A methionine at the end of a helix, flanked by alanine and leucine side chains, forms the nonpolar centre of a site on a putative pterin-4-alpha-carbinolamine dehydratase from Sphaerotilaceae. The binder is a nanobody, numbered sequentially along its chain. Every structure and every effect on binding described here is computed rather than measured.

Target sequence: MTLADLPTHCSNEVTALSEAEVSDLLDQISGWRLTQGALERRINFPNFHQTMAFVNAVAQLANEQDHHPDMHIAYGRCVVRFNTHSVRGISVNDFICAQLVNAMQPTSA

Starting nanobody: QVQLQESGGGLVQPGGSLRLSCAASGTTFGLYAMGWYRQAPGKERELVASIYLLGTLEYAESVEGRFTISRDNVKNTLYLQMNSLKPEDTAMYYCRDLIYKSWGQGTQVTVSS

Predicted structure:
């Protein structure tokens, strides 16, 4: 399974990915790790205005996809966490959304 | 689905300038990550410039210092200011939504005496 082959829109019908499938996709996506059952990206910002610009863009993305993360917000930091409650694990939807977040704000090289 | 329409292309002399526009419509999703690409005859489509959510800009080495990407989120419009144009800049220019990977139809730029 290749990250580049994933669609850009989440699906209402998904299954849980196996541990091997999650590991393979994580090796292909930058800036995300699996922690406590969710895909997590931590992003630092120089100020609260930029933090909230990122948060609001992720919120808009999540509403468009009908797939929503947990977000932990501090003055200059946001931690974005995706998982799929309906399958009690990680699905392709979590990777689709993680990839869309990276497309809108790439990780540092 | 976002719909993208480029304009502003044309014929220009070497050393001249053009400003390309890309109007976005068909969705409320903002212009968070956008790019300009170009394709010259017989070549593959190449990235010219990109702009991301927090204002980070990227330029191809061949256009850096001569081209400027910008956006107006109120007008939902992406711009490419092209200065000091050279014959090798001749190409079809496309705007692209980098999040959903949508393409515009293109606008032709021809730099010739």

Initially, all three binder loops meet that methionine, target M104: CDR1 through Y32 and A33, CDR2 through L53, and CDR3 through I99. Each step edits the reference, meaning the best design so far, and is compared with it.

## Step 1: G30Y and I99V

With G30Y and I99V, predicted affinity increases, and both edits enter the reference. In CDR3, the smaller valine keeps isoleucine's contacts with target L100, A103 and M104. In CDR1, Y30 only grazes target E64. The backbones of binder T28 and L54 lose hydrogen bonds, so these changes do not readily explain the gain.

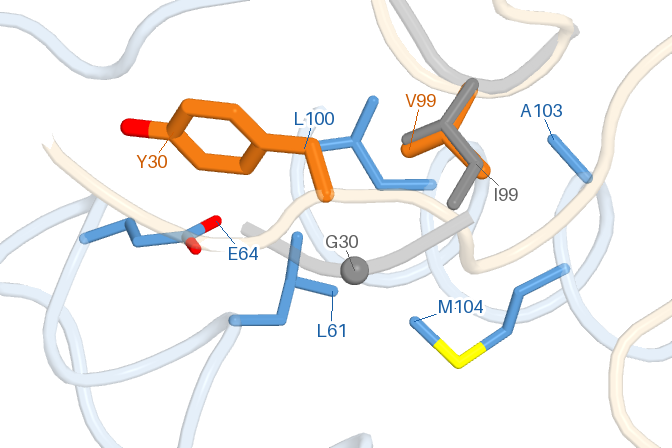
I99V and G30Y, with old side chains in gray, new ones in orange, and target residues including E64, L100 and M104 in blue. These views use one predicted model apiece and draw its polar contacts as dashes; the description keeps to bonds found in a majority of the models.

## Step 2: Y30V, Y32H and L53V

Combining Y30V, Y32H and L53V makes the modelled interaction weaker. Binder Y32 lies against target A57, Q60, L61, E64 and M104, whereas histidine keeps only a hydrogen bond to E64. V53 no longer reaches target F54, and V30 makes no lasting contact. Lost packing is a likely cause, and the reference stays.

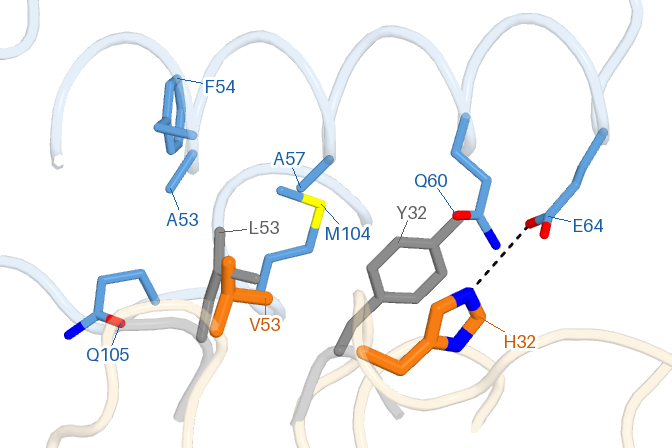
L53V and Y32H beside target F54, A57, E64 and M104.

## Step 3: Y32F and Y52M

Predicted affinity is much lower with Y32F and Y52M. Lacking the hydroxyl, F32 forms none of tyrosine's hydrogen bonds to target Q60, E64 and the L61 backbone. In CDR2, M52 still touches target P106, but neighbouring L53 loses its backbone hydrogen bond with target M104. Either edit could be responsible.

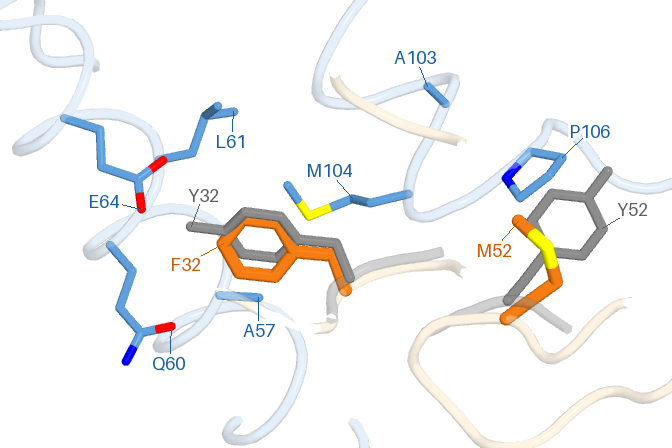
Y32F and Y52M with target Q60, L61, E64 and P106.

## Step 4: V99I, Y100F and K101Y

The CDR3 edits V99I, Y100F and K101Y sharply decrease predicted affinity. Binder Y100 rests on target H9 and hydrogen-bonds to E64, while phenylalanine merely lies against that glutamate. I99 retains only target M104, and Y101 brushes target T8. The missing hydroxyl may matter, though it is not tested alone.

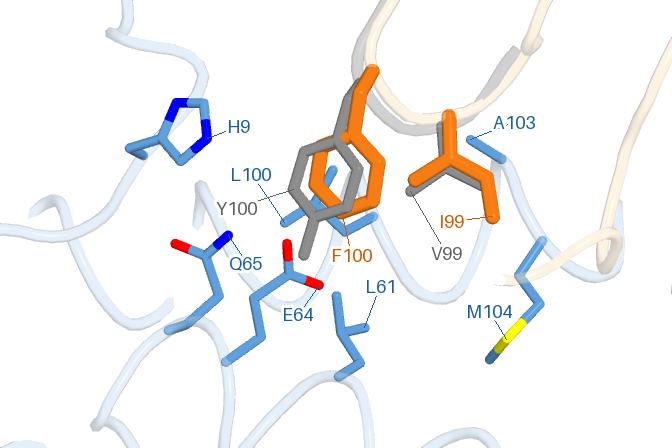
Y100F and V99I among target H9, E64, L100 and M104.

## Step 5: L98V and V99W

After L98V and V99W, the modelled interaction is far weaker. The binder cannot be placed reliably, so its new contacts are unknown. Tryptophan may be too bulky for valine's place against target L100, A103 and M104.

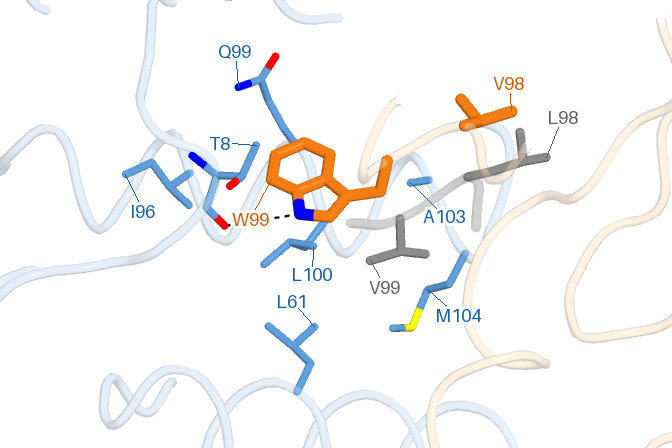
V99W and L98V near target L100, A103 and M104.

## Step 6: Y32L

Y32L alone lowers predicted affinity. Leucine preserves nonpolar contact with target A57, L61 and M104, but gives up target Q60 and E64 along with all of tyrosine's hydrogen bonds. This part of the helix appears to suit a ring with a polar tip better than a purely greasy side chain.

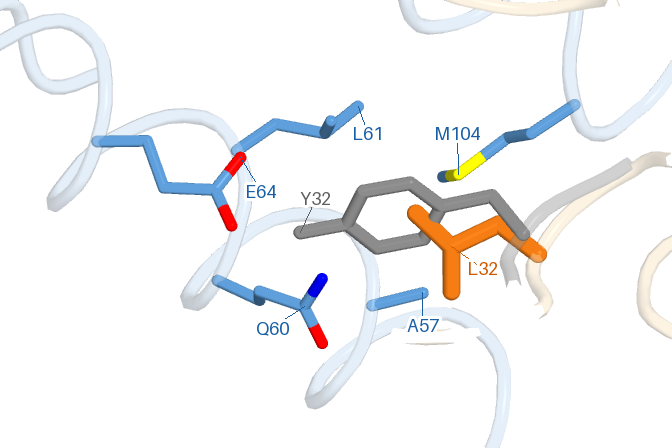
Y32L against target A57, Q60, L61, E64 and M104.

## Step 7: Y32F and A33L

Pairing Y32F with A33L makes the modelled interaction much weaker. F32 leaves the target helix bearing E64 for L100, A103 and M104, and binder position 33 moves from target M104 to A103. Binder L53 also loses its backbone hydrogen bond. A lost hydroxyl and added bulk together seem to displace the binder.

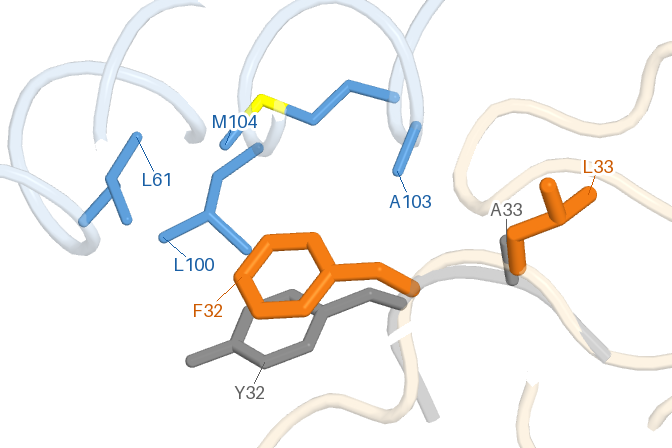
Y32F and A33L near target L100, A103 and M104, with the old binder laid onto the new pose.

## Step 8: K101Y

Predicted affinity decreases with K101Y. The lysine skims target T8 and Q99, whereas tyrosine settles against T8. Closer contact brings no benefit here, and the contacts leave the loss unexplained.

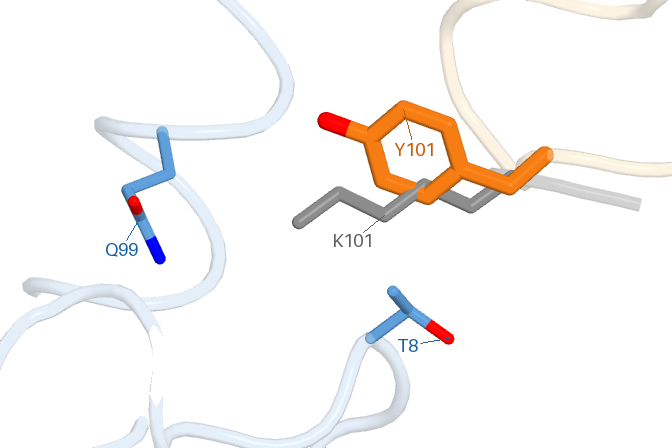
K101Y beside target T8 and Q99.

## Step 9: Y30I and Y100E

Y30I and Y100E give a far lower predicted affinity. I30 gains contact with target E64, but binder position 100 trades its hydrogen bond to that glutamate, and its packing on target H9, for a nearby negative charge. Repulsion between the carboxylates probably contributes.

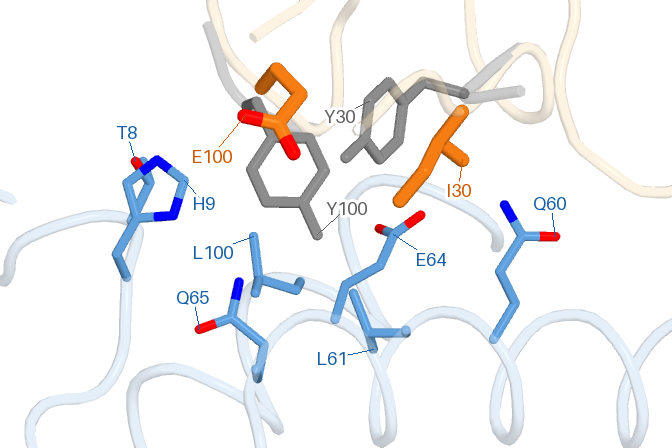
Y100E and Y30I around target H9, E64 and Q65.

## Step 10: Y52L and L54F

The modelled interaction gets much weaker with Y52L and L54F. L52 still meets target P106, and the new phenylalanine spreads over target F45, Q50, A53 and F54. Between the edits, however, L53 loses its backbone hydrogen bond with target M104, suggesting that the extra packing comes with a poorer seating of CDR2.

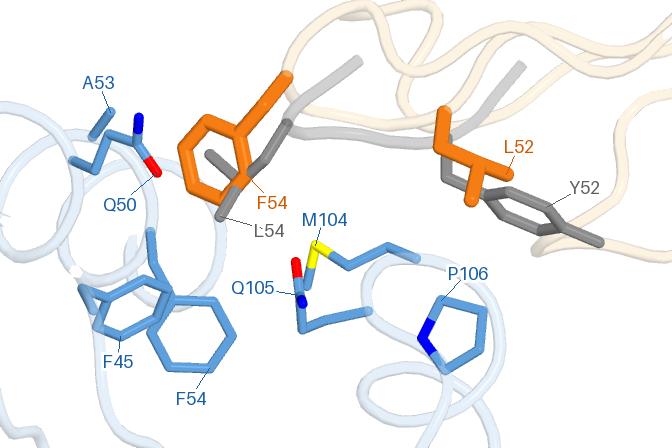
L54F and Y52L with target F45, Q50, F54 and P106.

## Step 11: L53Y

With L53Y, predicted affinity is lower. Tyrosine keeps leucine's contacts with target F54, A57 and M104 and adds a hydrogen bond to Q105. Yet the backbone bond to target M104 disappears, and binder L54 leaves target Q105. The larger ring may hold the backbones apart.

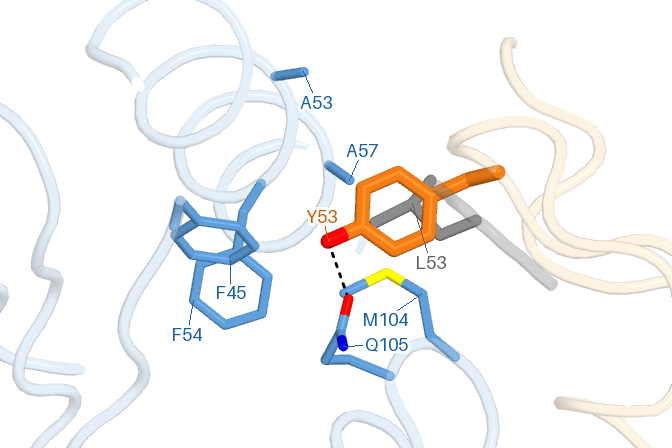
L53Y amid target F54, A57, M104 and Q105.

## Step 12: T56E

T56E makes the modelled interaction stronger and joins G30Y and I99V in the reference. Threonine has no lasting contact, but the longer glutamate reaches from CDR2 to target P106. Binder Y52 also gains target M104 and Q105, while binder L54 lets go of Q105. No salt bridge appears, so the benefit plausibly comes from packing.

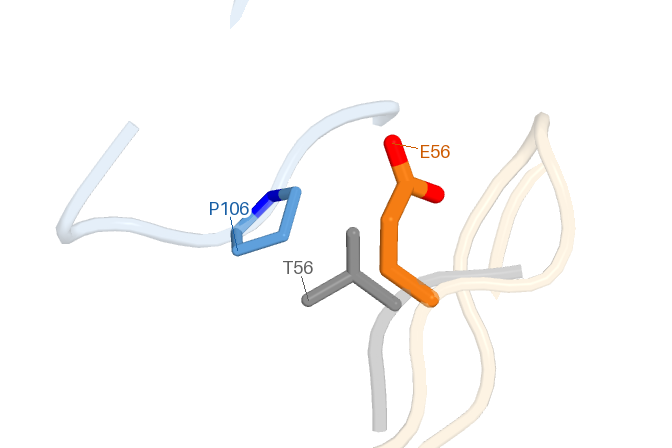
T56E next to target P106.

## Step 13: T28G, Y30G and L31I

Predicted affinity increases with T28G, Y30G and L31I, and all are carried forward. The restored G30 hydrogen-bonds through its backbone to target E64, which G28 only grazes, and I31 stays out of contact. Binder F29 now leans on target E64, and binder Y100 gains a hydrogen bond to target Q65. Glycine's flexibility may let CDR1 approach the helix, but no single edit can be credited.

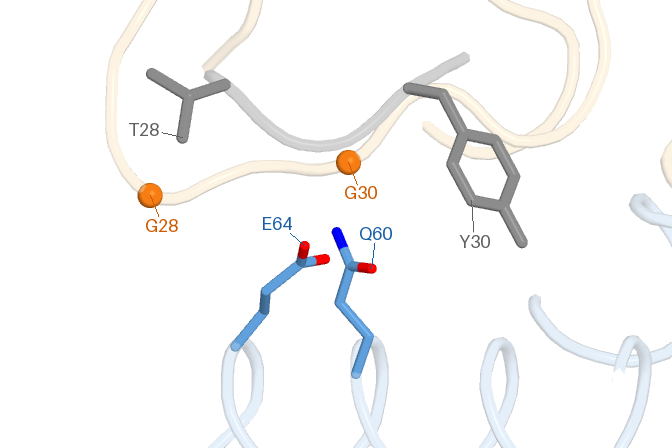
Y30G and T28G near target Q60 and E64, with the old binder laid onto the new pose.

## Step 14: L53R

L53R greatly decreases predicted affinity. Arginine abandons target F54 and A57, and its backbone pairs with target A103 instead of M104. Farther away, binder G30 loses its bond to target E64. A long, charged side chain seems poorly suited to this nonpolar patch.

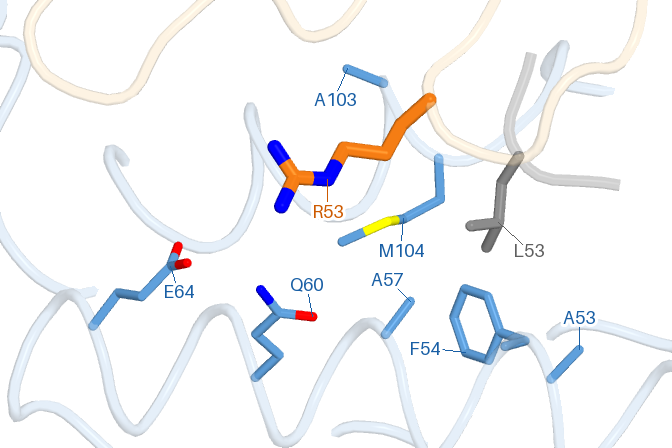
L53R with target F54, A57, A103 and M104.

## Step 15: G28L

The modelled interaction gets weaker with G28L. Like glycine, leucine hardly touches target E64. Hydrogen bonds form elsewhere, to target Q60 and T107, but those from binder G30 to target E64 and binder Y100 to target Q65 vanish. Position 28 probably acts through loop shape.

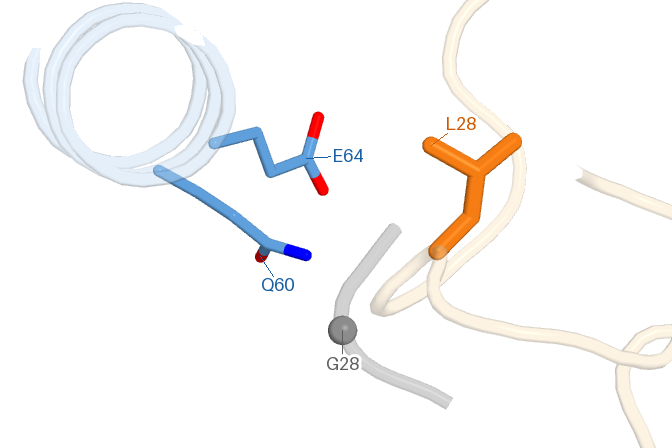
G28L near target Q60 and E64, with the old binder laid onto the new pose.

## Step 16: G30Y, Y52F and Y100Q

Together, G30Y, Y52F and Y100Q leave predicted affinity much lower. F52 keeps tyrosine's contacts, but Y30 lacks the backbone bond to target E64. Binder Q100 loses the ring's packing on target H9 and L61 and its hydrogen bonds to E64 and Q65. New bonds from binder E58 to target T107 evidently do not compensate.

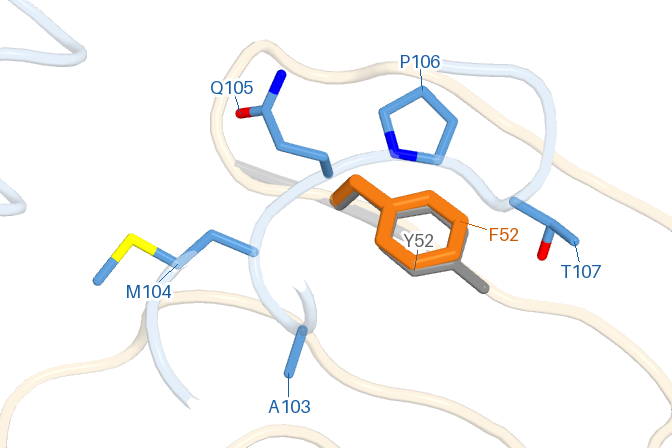
Y52F against target M104, Q105 and P106.

## Step 17: Y52F, E58K and V99I

Predicted affinity decreases steeply with Y52F, E58K and V99I. I99 touches the same residues as valine, but F52 keeps only target P106, and K58 loses a faint contact with target P106 and T107. In CDR1, the bonds from G30 to target E64 and from Y32 to the target L61 backbone break, suggesting a shift across the interface.

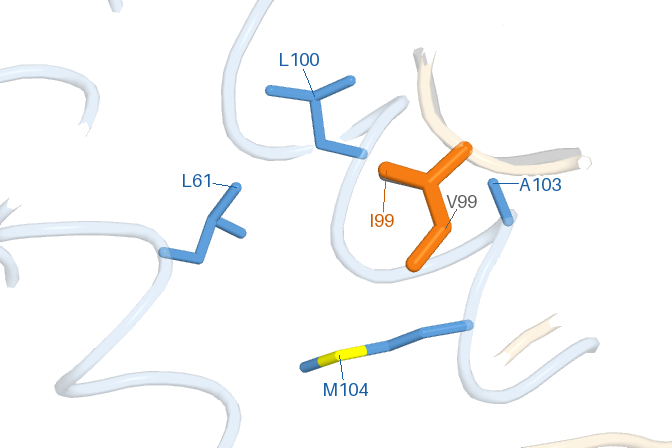
V99I among target L61, L100, A103 and M104.

## Step 18: Y32A, Y52F and E58K

Y32A, Y52F and E58K make the modelled interaction far weaker. Alanine reduces tyrosine's broad packing and hydrogen bonding to a light touch on target M104. F52 again holds only target P106, K58 has no stable partner, and binder E56 leaves P106. Removing the ring at 32 is probably costly, though its share is unknown.

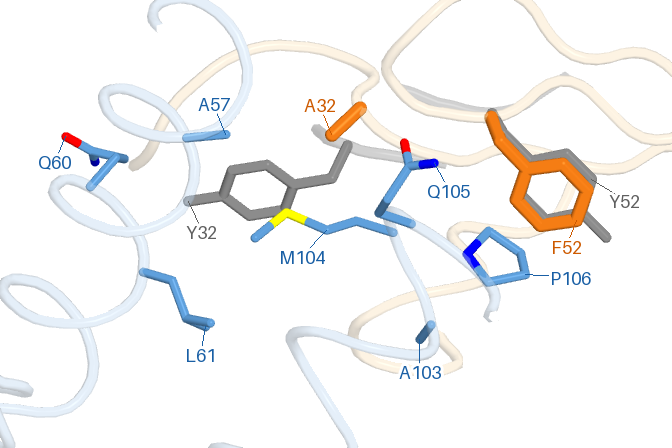
Y32A and Y52F with target A57, L61, M104 and P106.

## The resulting design

The best design is the reference from step 13, which differs from the start by T28G, L31I, T56E and I99V. Its predicted affinity is much higher than the starting nanobody's, and its interface is modelled with confidence.

Final nanobody: QVQLQESGGGLVQPGGSLRLSCAASGTGFGIYAMGWYRQAPGKERELVASIYLLGELEYAESVEGRFTISRDNVKNTLYLQMNSLKPEDTAMYYCRDLVYKSWGQGTQVTVSS

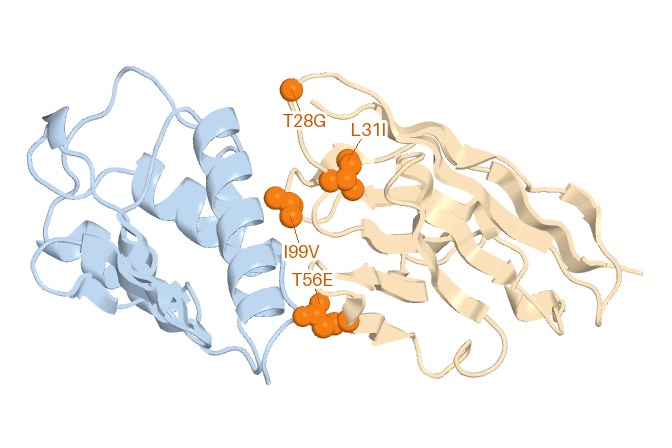
The final complex, with the target pale blue, the binder pale orange, and side chains that differ from the start as orange spheres.

## What the target favors

Around target M104, the predictions favor modestly sized nonpolar side chains on the binder: A33, V99 and especially L53, which covers target F54 and A57 while pairing its backbone with M104. Near target E64, they favor tyrosines at binder positions 32 and 100, each combining ring packing with hydrogen bonding, supported by glycines at 28 and 30. At the edge, binder Y52 and E56 cover target P106, and binder L54 meets target F45.

The predictions disfavor tyrosine or arginine at binder position 53, leucine at 28 or 32, and tyrosine at 101. Combined edits also caution against bulk at 33 or 99, a negative charge at 100, and removing the hydroxyls at 32, 52 or 100. Added contact is a poor trade in these models when it costs the backbone hydrogen bond to target M104 or the bonds to target E64.